HicA, here from a bacterium of the family Desulfovibrionaceae, is a small protein of the kind that serves as the toxin in HicAB toxin-antitoxin pairs. The binding site spanned a strand surface rich in basic and aromatic side chains, a neighboring helix, and several histidine-bearing loops.

Target sequence: MATPDPSLPLQPAVRLNSARLRTWQALFVSPSRSDILWSDVKALIHALGGQEIHHHQKTTGSRVRFLLGGVKGFFHRPHPGTVLHKGCVADVREFLIRAKAAA

The starting design was a three-helix minibinder of 83 residues: MYRRYLRMMRYLNRGYFEMQEILRGEEGERILERFERAMDRLTDEVDALSAAGRLTRRVYDRIERRRIRVVRRTLRLLRRAAA

The predicted pose of the binder on its target:
Amino acid sequence: MATPDPSLPLQPAVRLNSARLRTWQALFVSPSRSDILWSDVKALIHALGGQEIHHHQKTTGSRVRFLLGGVKGFFHRPHPGTVLHKGCVADVREFLIRAKAAA
Amino acid sequence: MYRRYLRMMRYLNRGYFEMQEILRGEEGERILERFERAMDRLTDEVDALSAAGRLTRRVYDRIERRRIRVVRRTLRLLRRAAA
């Protein structure tokens, strides 16, 4: 039998623990979900081998830059709150694909 | 306003991904670094105006247009440097 979740067309390129895999799966659900935590996305990017980068002395602000697989992406952290908006979910999805984090 | 913000973020990221794909050599890296600094400055400006209660729709739209011009100019410079 194939994998137990045929609704997930893209698989991560590296093995993830169950919490990170849940976040990956949530990011690739269509239509984009409105309940994905920013902290979970950050943890996923770290688990994939990525990191948050800072352009200059500022370590806080409304914009976050990530580096993964040699690719940089711009994101705005949620404000107020902790949950990604649906549009930001799509941006994260595209970043993961371009960074070759999907198999 | 929120839908426009999200569309702007997607536009910026698509532009940024293209810049990274086409840049070549040290000149390309310098051009990309300039773009990154310009975007950071514009974001700092938006954050400062918002904190001061002075970020109106008209002001935000003006900054948004500046971001678009910076993206377009950067892509043009990178394409010329790569040619």

The binder's first helix lay along target strand residues Lys72, Phe74 and His76 and reached Asp91, Glu94, Phe95 and Arg98 on the target's helix. Its second helix faced target Arg63 and Arg65. In each round, a script mutated the best design so far, called the parent. All structures and outcomes were computed, not measured, with each effect judged by comparing predicted interfaces.

## Round 1: Asn13Ser

Asn13, on the binder's first helix, rested against target Phe74 and hydrogen-bonded to its backbone. Shortening it to serine was predicted to impair binding, and the mutation was dropped. The variant could not be placed reliably on the target, but serine may be too short to reach that backbone.

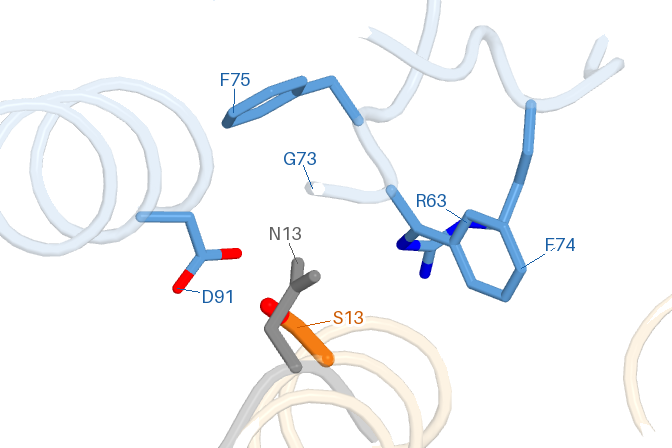
Asn13Ser near target Gly73, Phe74 and Asp91, with the old side chain gray, the new one orange and target residues blue. Only one of the repeated predictions is pictured each time, with dashes for its possible hydrogen bonds; the text follows the consensus of the predictions, so the two can differ.

## Round 2: Asp44Trp

On the binder's second helix, Asp44 formed a salt bridge with target Lys58. Tryptophan here was expected to hurt, so aspartate stayed. The ring only grazed target Lys58 and Thr59. Although binder Glu36 gained a bridge to target Arg65, the mutation probably traded a useful charge pair for bulk with nowhere to settle.

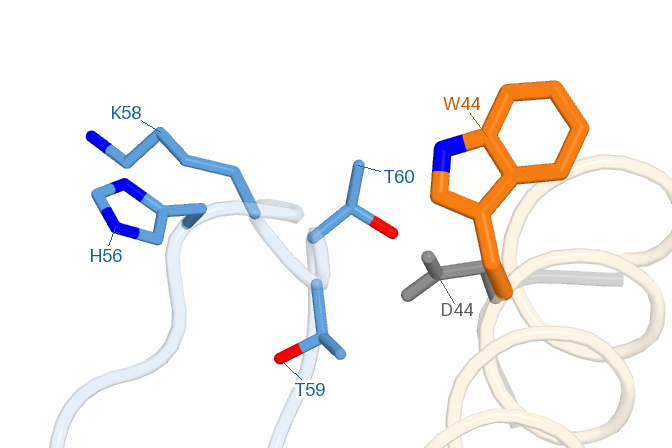
Asp44Trp beside target His56, Lys58, Thr59 and Thr60.

## Round 3: Met8Ala and Arg67Ile

Binder Met8, on the first helix, had no stable target contact, while Arg67, on the third, sat near the likewise positive target Arg63. The double mutant was predicted to bind more tightly and became the parent.

Neither new side chain engaged the target. Binder Glu36 gained a salt bridge to target Arg65, while binder Tyr5 and Arg14 lost polar links to target His76 and Glu94. Relief of charge repulsion is a plausible explanation, though neither mutation was tested alone.

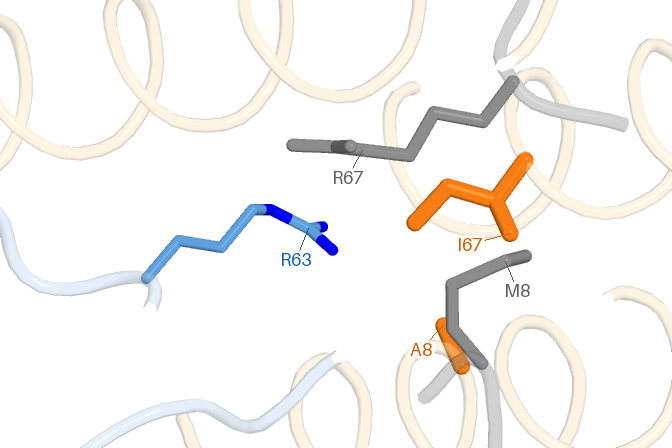
Arg67Ile and Met8Ala, shown with target Arg63.

## Round 4: Leu32Lys and Asp40Gln

Both mutations fell on the binder's second helix, where Leu32 brushed target Lys72, and Asp40 touched target His55 and paired with Arg65. The predicted effect was negative, and the pair was discarded. Lys32 found no lasting partner, while Gln40 lay against target His55 and Arg63, hydrogen-bonding to the latter. Losing an acid and adding a base may both suit this positive surface poorly.

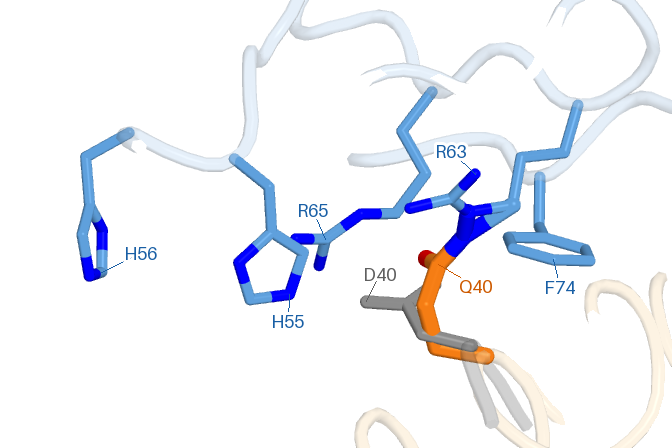
Asp40Gln among target His55, Arg63 and Arg65.

## Round 5: Asn13Glu

Binder Asn13, still bonded to the backbone of target Phe74, became a longer, charged glutamate. Predicted binding was reduced, leaving the parent in place. Glu13 still touched Phe74 but hydrogen-bonded to target His76 instead. Unlike asparagine, charged glutamate cannot donate a side-chain hydrogen bond, which may make it a poorer match for the strand's backbone.

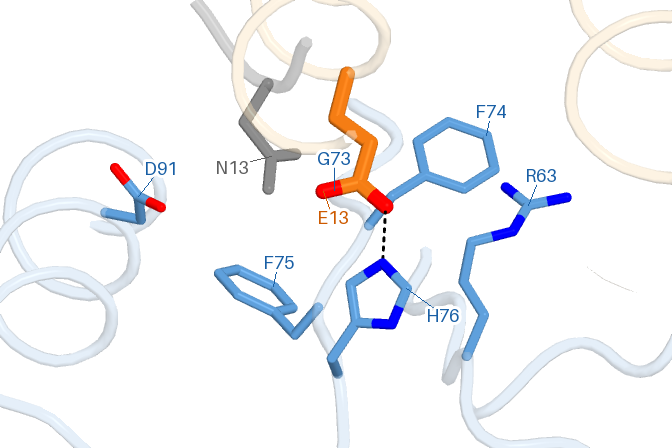
Asn13Glu with target Phe74, His76 and Asp91.

## Round 6: Arg14Lys

Arg14, on the binder's first helix, made only glancing contact with target Glu94 in this parent. Lysine left predicted binding essentially unchanged and was not adopted. It had no steady partner, suggesting that little was at stake in exchanging one positive side chain for another here.

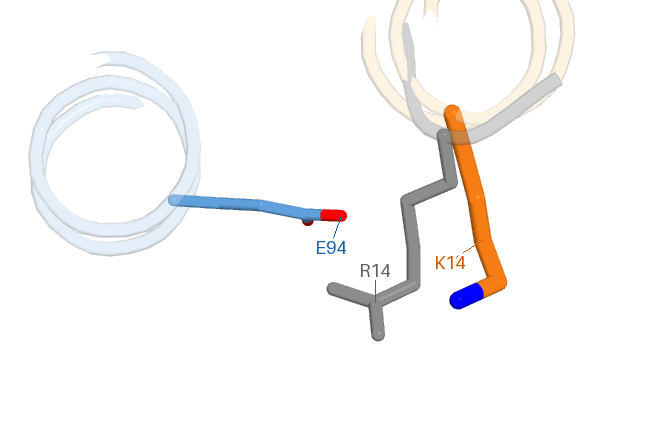
Arg14Lys next to target Glu94.

## Round 7: Glu36Arg and Thr43Val

On the binder's second helix, Glu36 formed salt bridges with target Arg65 and Lys72, and Thr43 touched and hydrogen-bonded to target Arg63. Together the mutations were predicted to impair binding severely, and neither was kept.

No dependable bound arrangement emerged. Arginine would face positive target residues and valine lacks threonine's hydroxyl, so either or both could be responsible.

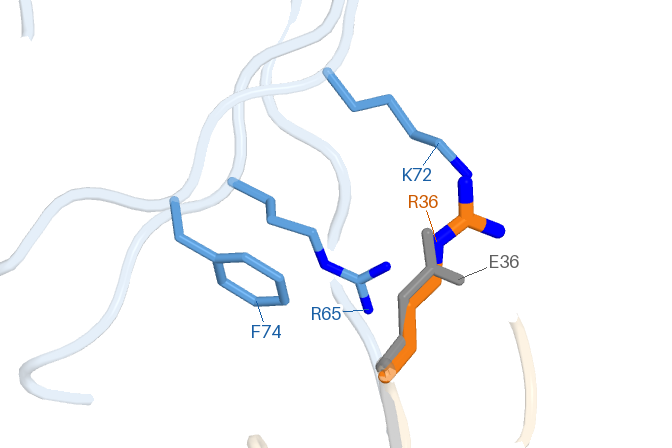
Glu36Arg near target Arg65, Lys72 and Phe74, with the variant laid onto the parent's pose.

## Round 8: Tyr2Ala and Glu36Tyr

Binder Tyr2, at the start of the first helix, leaned on and hydrogen-bonded to target His76, while binder Glu36 bridged target Arg65 and Lys72. This variant was predicted to bind more weakly and was set aside.

Ala2 lost touch with the target, and Tyr36 met Arg65 through packing and a hydrogen bond. The binder shifted, and its Asp40 also lost the bridge to target Arg65. Weaker charge pairing may have contributed, but the two mutations cannot be separated.

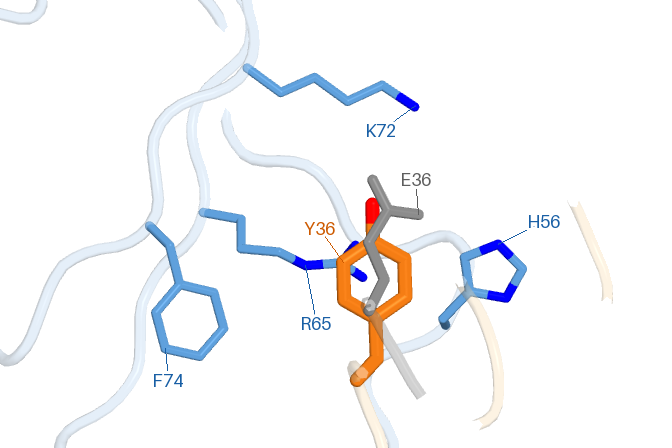
Glu36Tyr with target His56, Arg65, Lys72 and Phe74.

## Round 9: Tyr2Arg

This time binder Tyr2, the partner of target His76, was changed alone. The predicted effect was neutral, so tyrosine remained. Arg2 only skimmed target His79 and His85, which suggests that the tyrosine's contacts at this helix tip were dispensable.

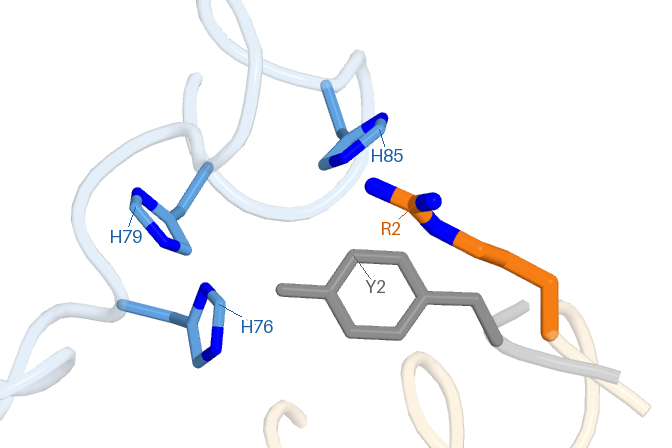
Tyr2Arg near target His76, His79 and His85.

## Round 10: Phe17Trp

Phe17, on the binder's first helix, nestled between target strand residue Val71 and helix residues Glu94, Phe95 and Arg98. Tryptophan was expected to help and was carried forward.

Trp17 kept the helix contacts and hydrogen-bonded to the backbone of target Lys72, while binder Asn13 gained a hydrogen bond to target Asp91. A large ring bearing a polar group probably suits this patch, where nonpolar surface is bordered by charges.

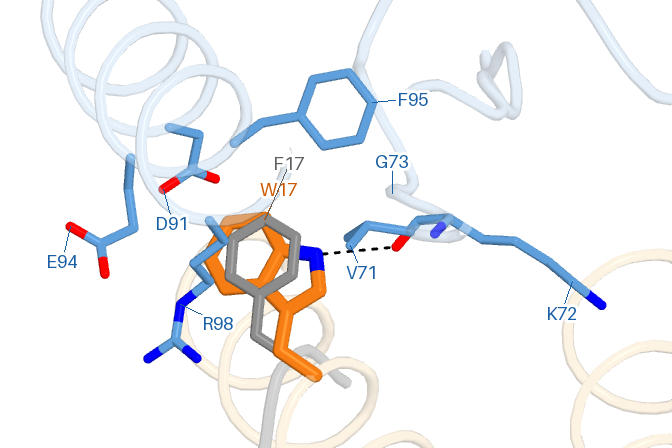
Phe17Trp among target Val71, Lys72, Glu94, Phe95 and Arg98.

## Round 11: Asp40Phe

Binder Asp40 held a salt bridge to target Arg65. With phenylalanine in its place, predicted binding was about the same, and the parent was retained. The ring lay against target His55, Arg63, Arg65 and Phe74, and the residue's backbone hydrogen-bonded to Arg63. Broader packing, along with a new bridge from binder Asp44 to target Arg63, may have repaid the lost charge pair.

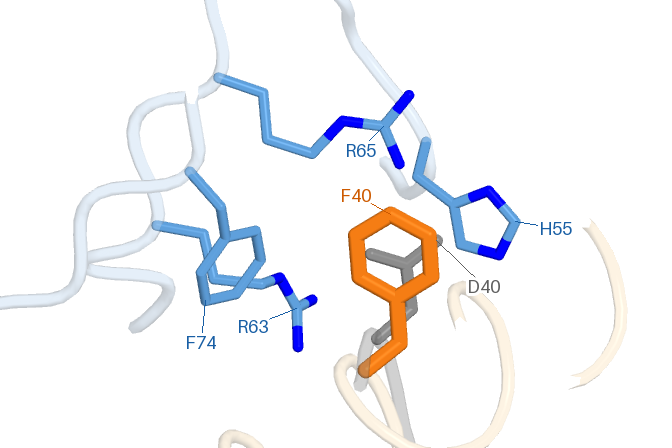
Asp40Phe beside target His55, Arg63, Arg65 and Phe74.

## Round 12: Trp17His

Binder Trp17 linked the backbone of target Lys72 with the patch around Phe95. Histidine was expected to hurt a great deal and was not taken up. It touched target Phe95 and Arg98 and hydrogen-bonded to the latter, but gave up Glu94 and Lys72. Binder Asn13 also lost its bond to target Asp91. The smaller, more polar ring probably filled the space poorly.

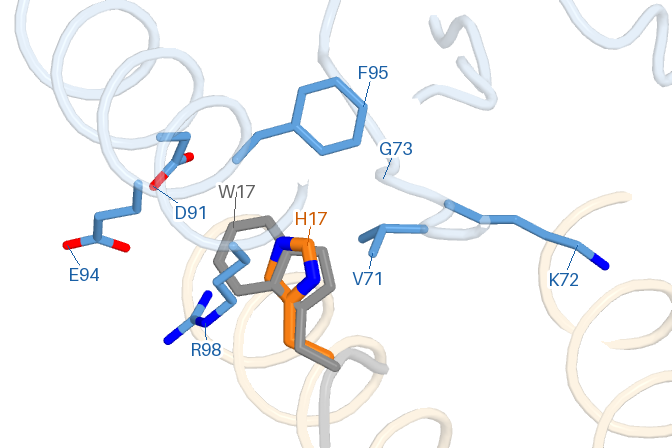
Trp17His with target Lys72, Glu94, Phe95 and Arg98.

## Round 13: Trp17Tyr

The same binder tryptophan, lying against the target's helix and bonded to its Lys72 backbone, next became tyrosine. This was predicted to improve binding, making it the new parent.

Tyr17 lost the backbone bond but touched target Val71, Glu94, Phe95 and Arg98, so that bond was apparently not essential. Binder Tyr2 and Tyr5 gained contact with target Pro78, and binder Arg10 bonded to the backbone of target Gly87. Phenylalanine had touched the same residues, so the ring's own contacts do not explain tyrosine's advantage.

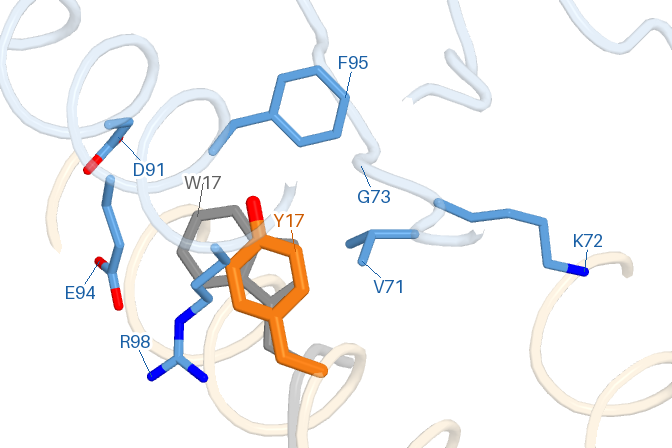
Trp17Tyr among target Val71, Glu94, Phe95 and Arg98.

## Round 14: Asn13Ser and Gly15Arg

On the binder's first helix, Asn13 still held the backbone of target Phe74, while Gly15 had no regular target contact. Mutating both reduced predicted binding, so the parent stood. Ser13 scarcely reached Phe74, and Arg15 found no partner. The missing backbone bond is a likely cause, given round 1, though a cost from arginine cannot be excluded.

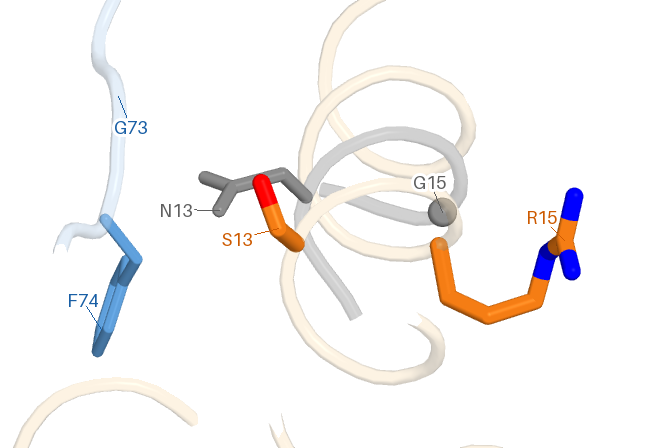
Asn13Ser and Gly15Arg, shown with target Gly73 and Phe74.

## Round 15: Tyr2Arg

Binder Tyr2 now rested on target loop residues Pro78, His79 and His85. Arginine was expected neither to help nor to hurt, and was passed over. Of those partners it kept only His79, while binder Asp40 gained hydrogen bonds to target His55 and the His56 backbone. The helix tip again seemed tolerant of this exchange.

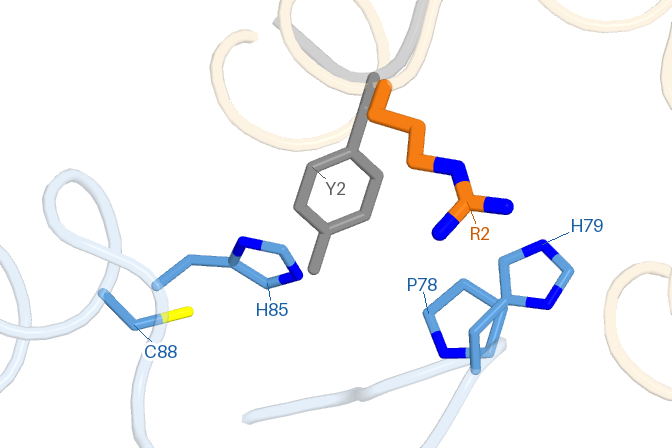
Tyr2Arg beside target Pro78, His79 and His85.

## Round 16: Asn13Ser

Serine alone now replaced binder Asn13, the hydrogen-bond partner of target Phe74's backbone. The variant was predicted to bind more weakly, and asparagine stayed. Ser13 hardly met Phe74, and binder Tyr2 and Tyr5 slipped off target Pro78. Serine was thus unfavorable even without Gly15Arg. Together with the glutamate result, this suggests that asparagine's length and amide group fit the strand particularly well.

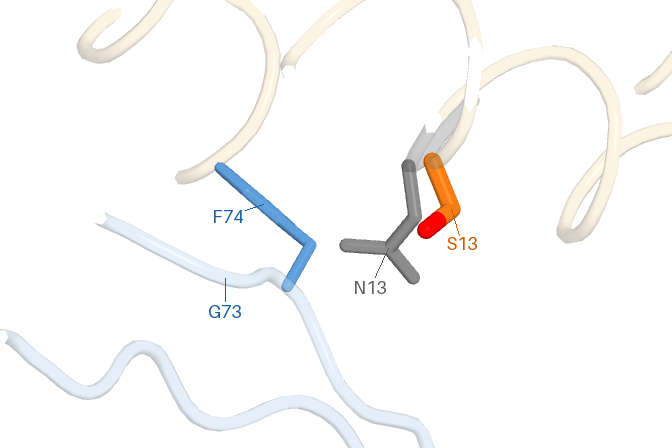
Asn13Ser next to target Gly73 and Phe74.

## Round 17: Tyr5Ala

Tyr5, on the binder's first helix, lay against target His76 and Pro78 and hydrogen-bonded to the histidine. The predicted effect of trimming it to alanine was strongly negative, and the mutation was dropped. Ala5 made no sustained contact, and binder Tyr2 also lost target Pro78. The Tyr5 side chain probably anchored this end of the helix.

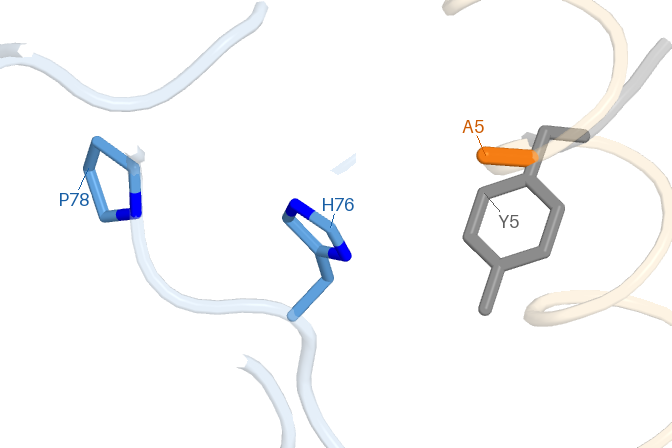
Tyr5Ala with target His76 and Pro78.

## Round 18: Tyr17Leu

Binder Tyr17 sat among target Val71, Glu94, Phe95 and Arg98. With leucine there, predicted binding was sharply reduced, so tyrosine was kept. Leu17 still touched the target's helix but missed Val71, and binder Tyr2 and Tyr5 lost target Pro78. Hydrophobicity alone seemed insufficient, perhaps because a broad, flat ring helps seat the whole first helix.

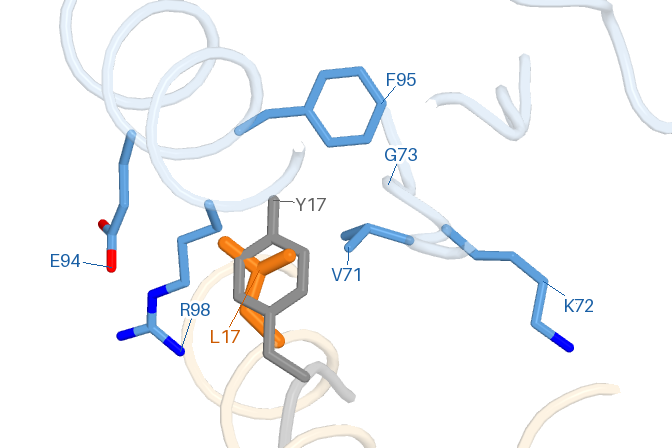
Tyr17Leu among target Val71, Glu94, Phe95 and Arg98.

## The final design and what HicA wants

The best design came from round 13 and differed from the start by Met8Ala, Phe17Tyr and Arg67Ile. It had a confidently modelled interface and was predicted to bind far more tightly than the starting design.

Final sequence: MYRRYLRAMRYLNRGYYEMQEILRGEEGERILERFERAMDRLTDEVDALSAAGRLTRRVYDRIERRIIRVVRRTLRLLRRAAA

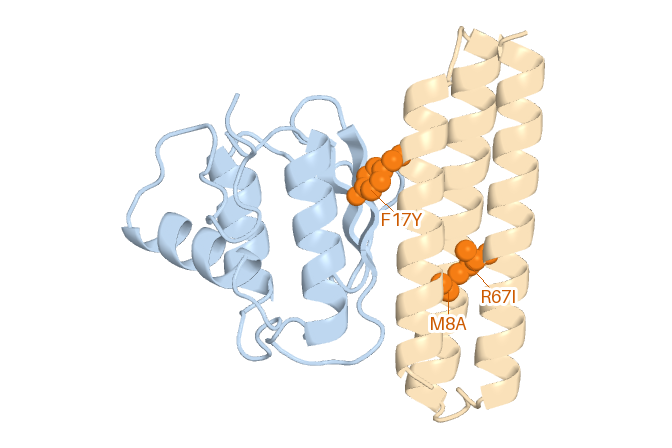
The whole final complex, with the target pale blue, the binder pale orange and side chains that differ from the start as orange spheres.

The predictions favored an interface built on binder positions 5, 13 and 17. Position 17 called for a large aromatic ring against target Glu94, Phe95 and Arg98: tyrosine led, followed by tryptophan and then phenylalanine, while histidine and leucine brought large predicted losses. Position 13 favored asparagine, bonded to the backbone of target Phe74, over serine or glutamate. At position 5, tyrosine against target His76 and Pro78 was strongly preferred to alanine.

Opposite the target's basic Arg63, Arg65 and Lys72, the predictions generally favored keeping the binder's Glu36, Asp40 and Thr43, although that evidence came from paired mutations, and a well-packed phenylalanine served about equally at 40. Binder positions 2 and 14 tolerated arginine and lysine, respectively. The changes to avoid, by these predictions, were shrinking the aromatic anchors, breaking the backbone hydrogen bond at 13, replacing Asp44 with tryptophan and, probably, placing positive charge against the target's basic strands.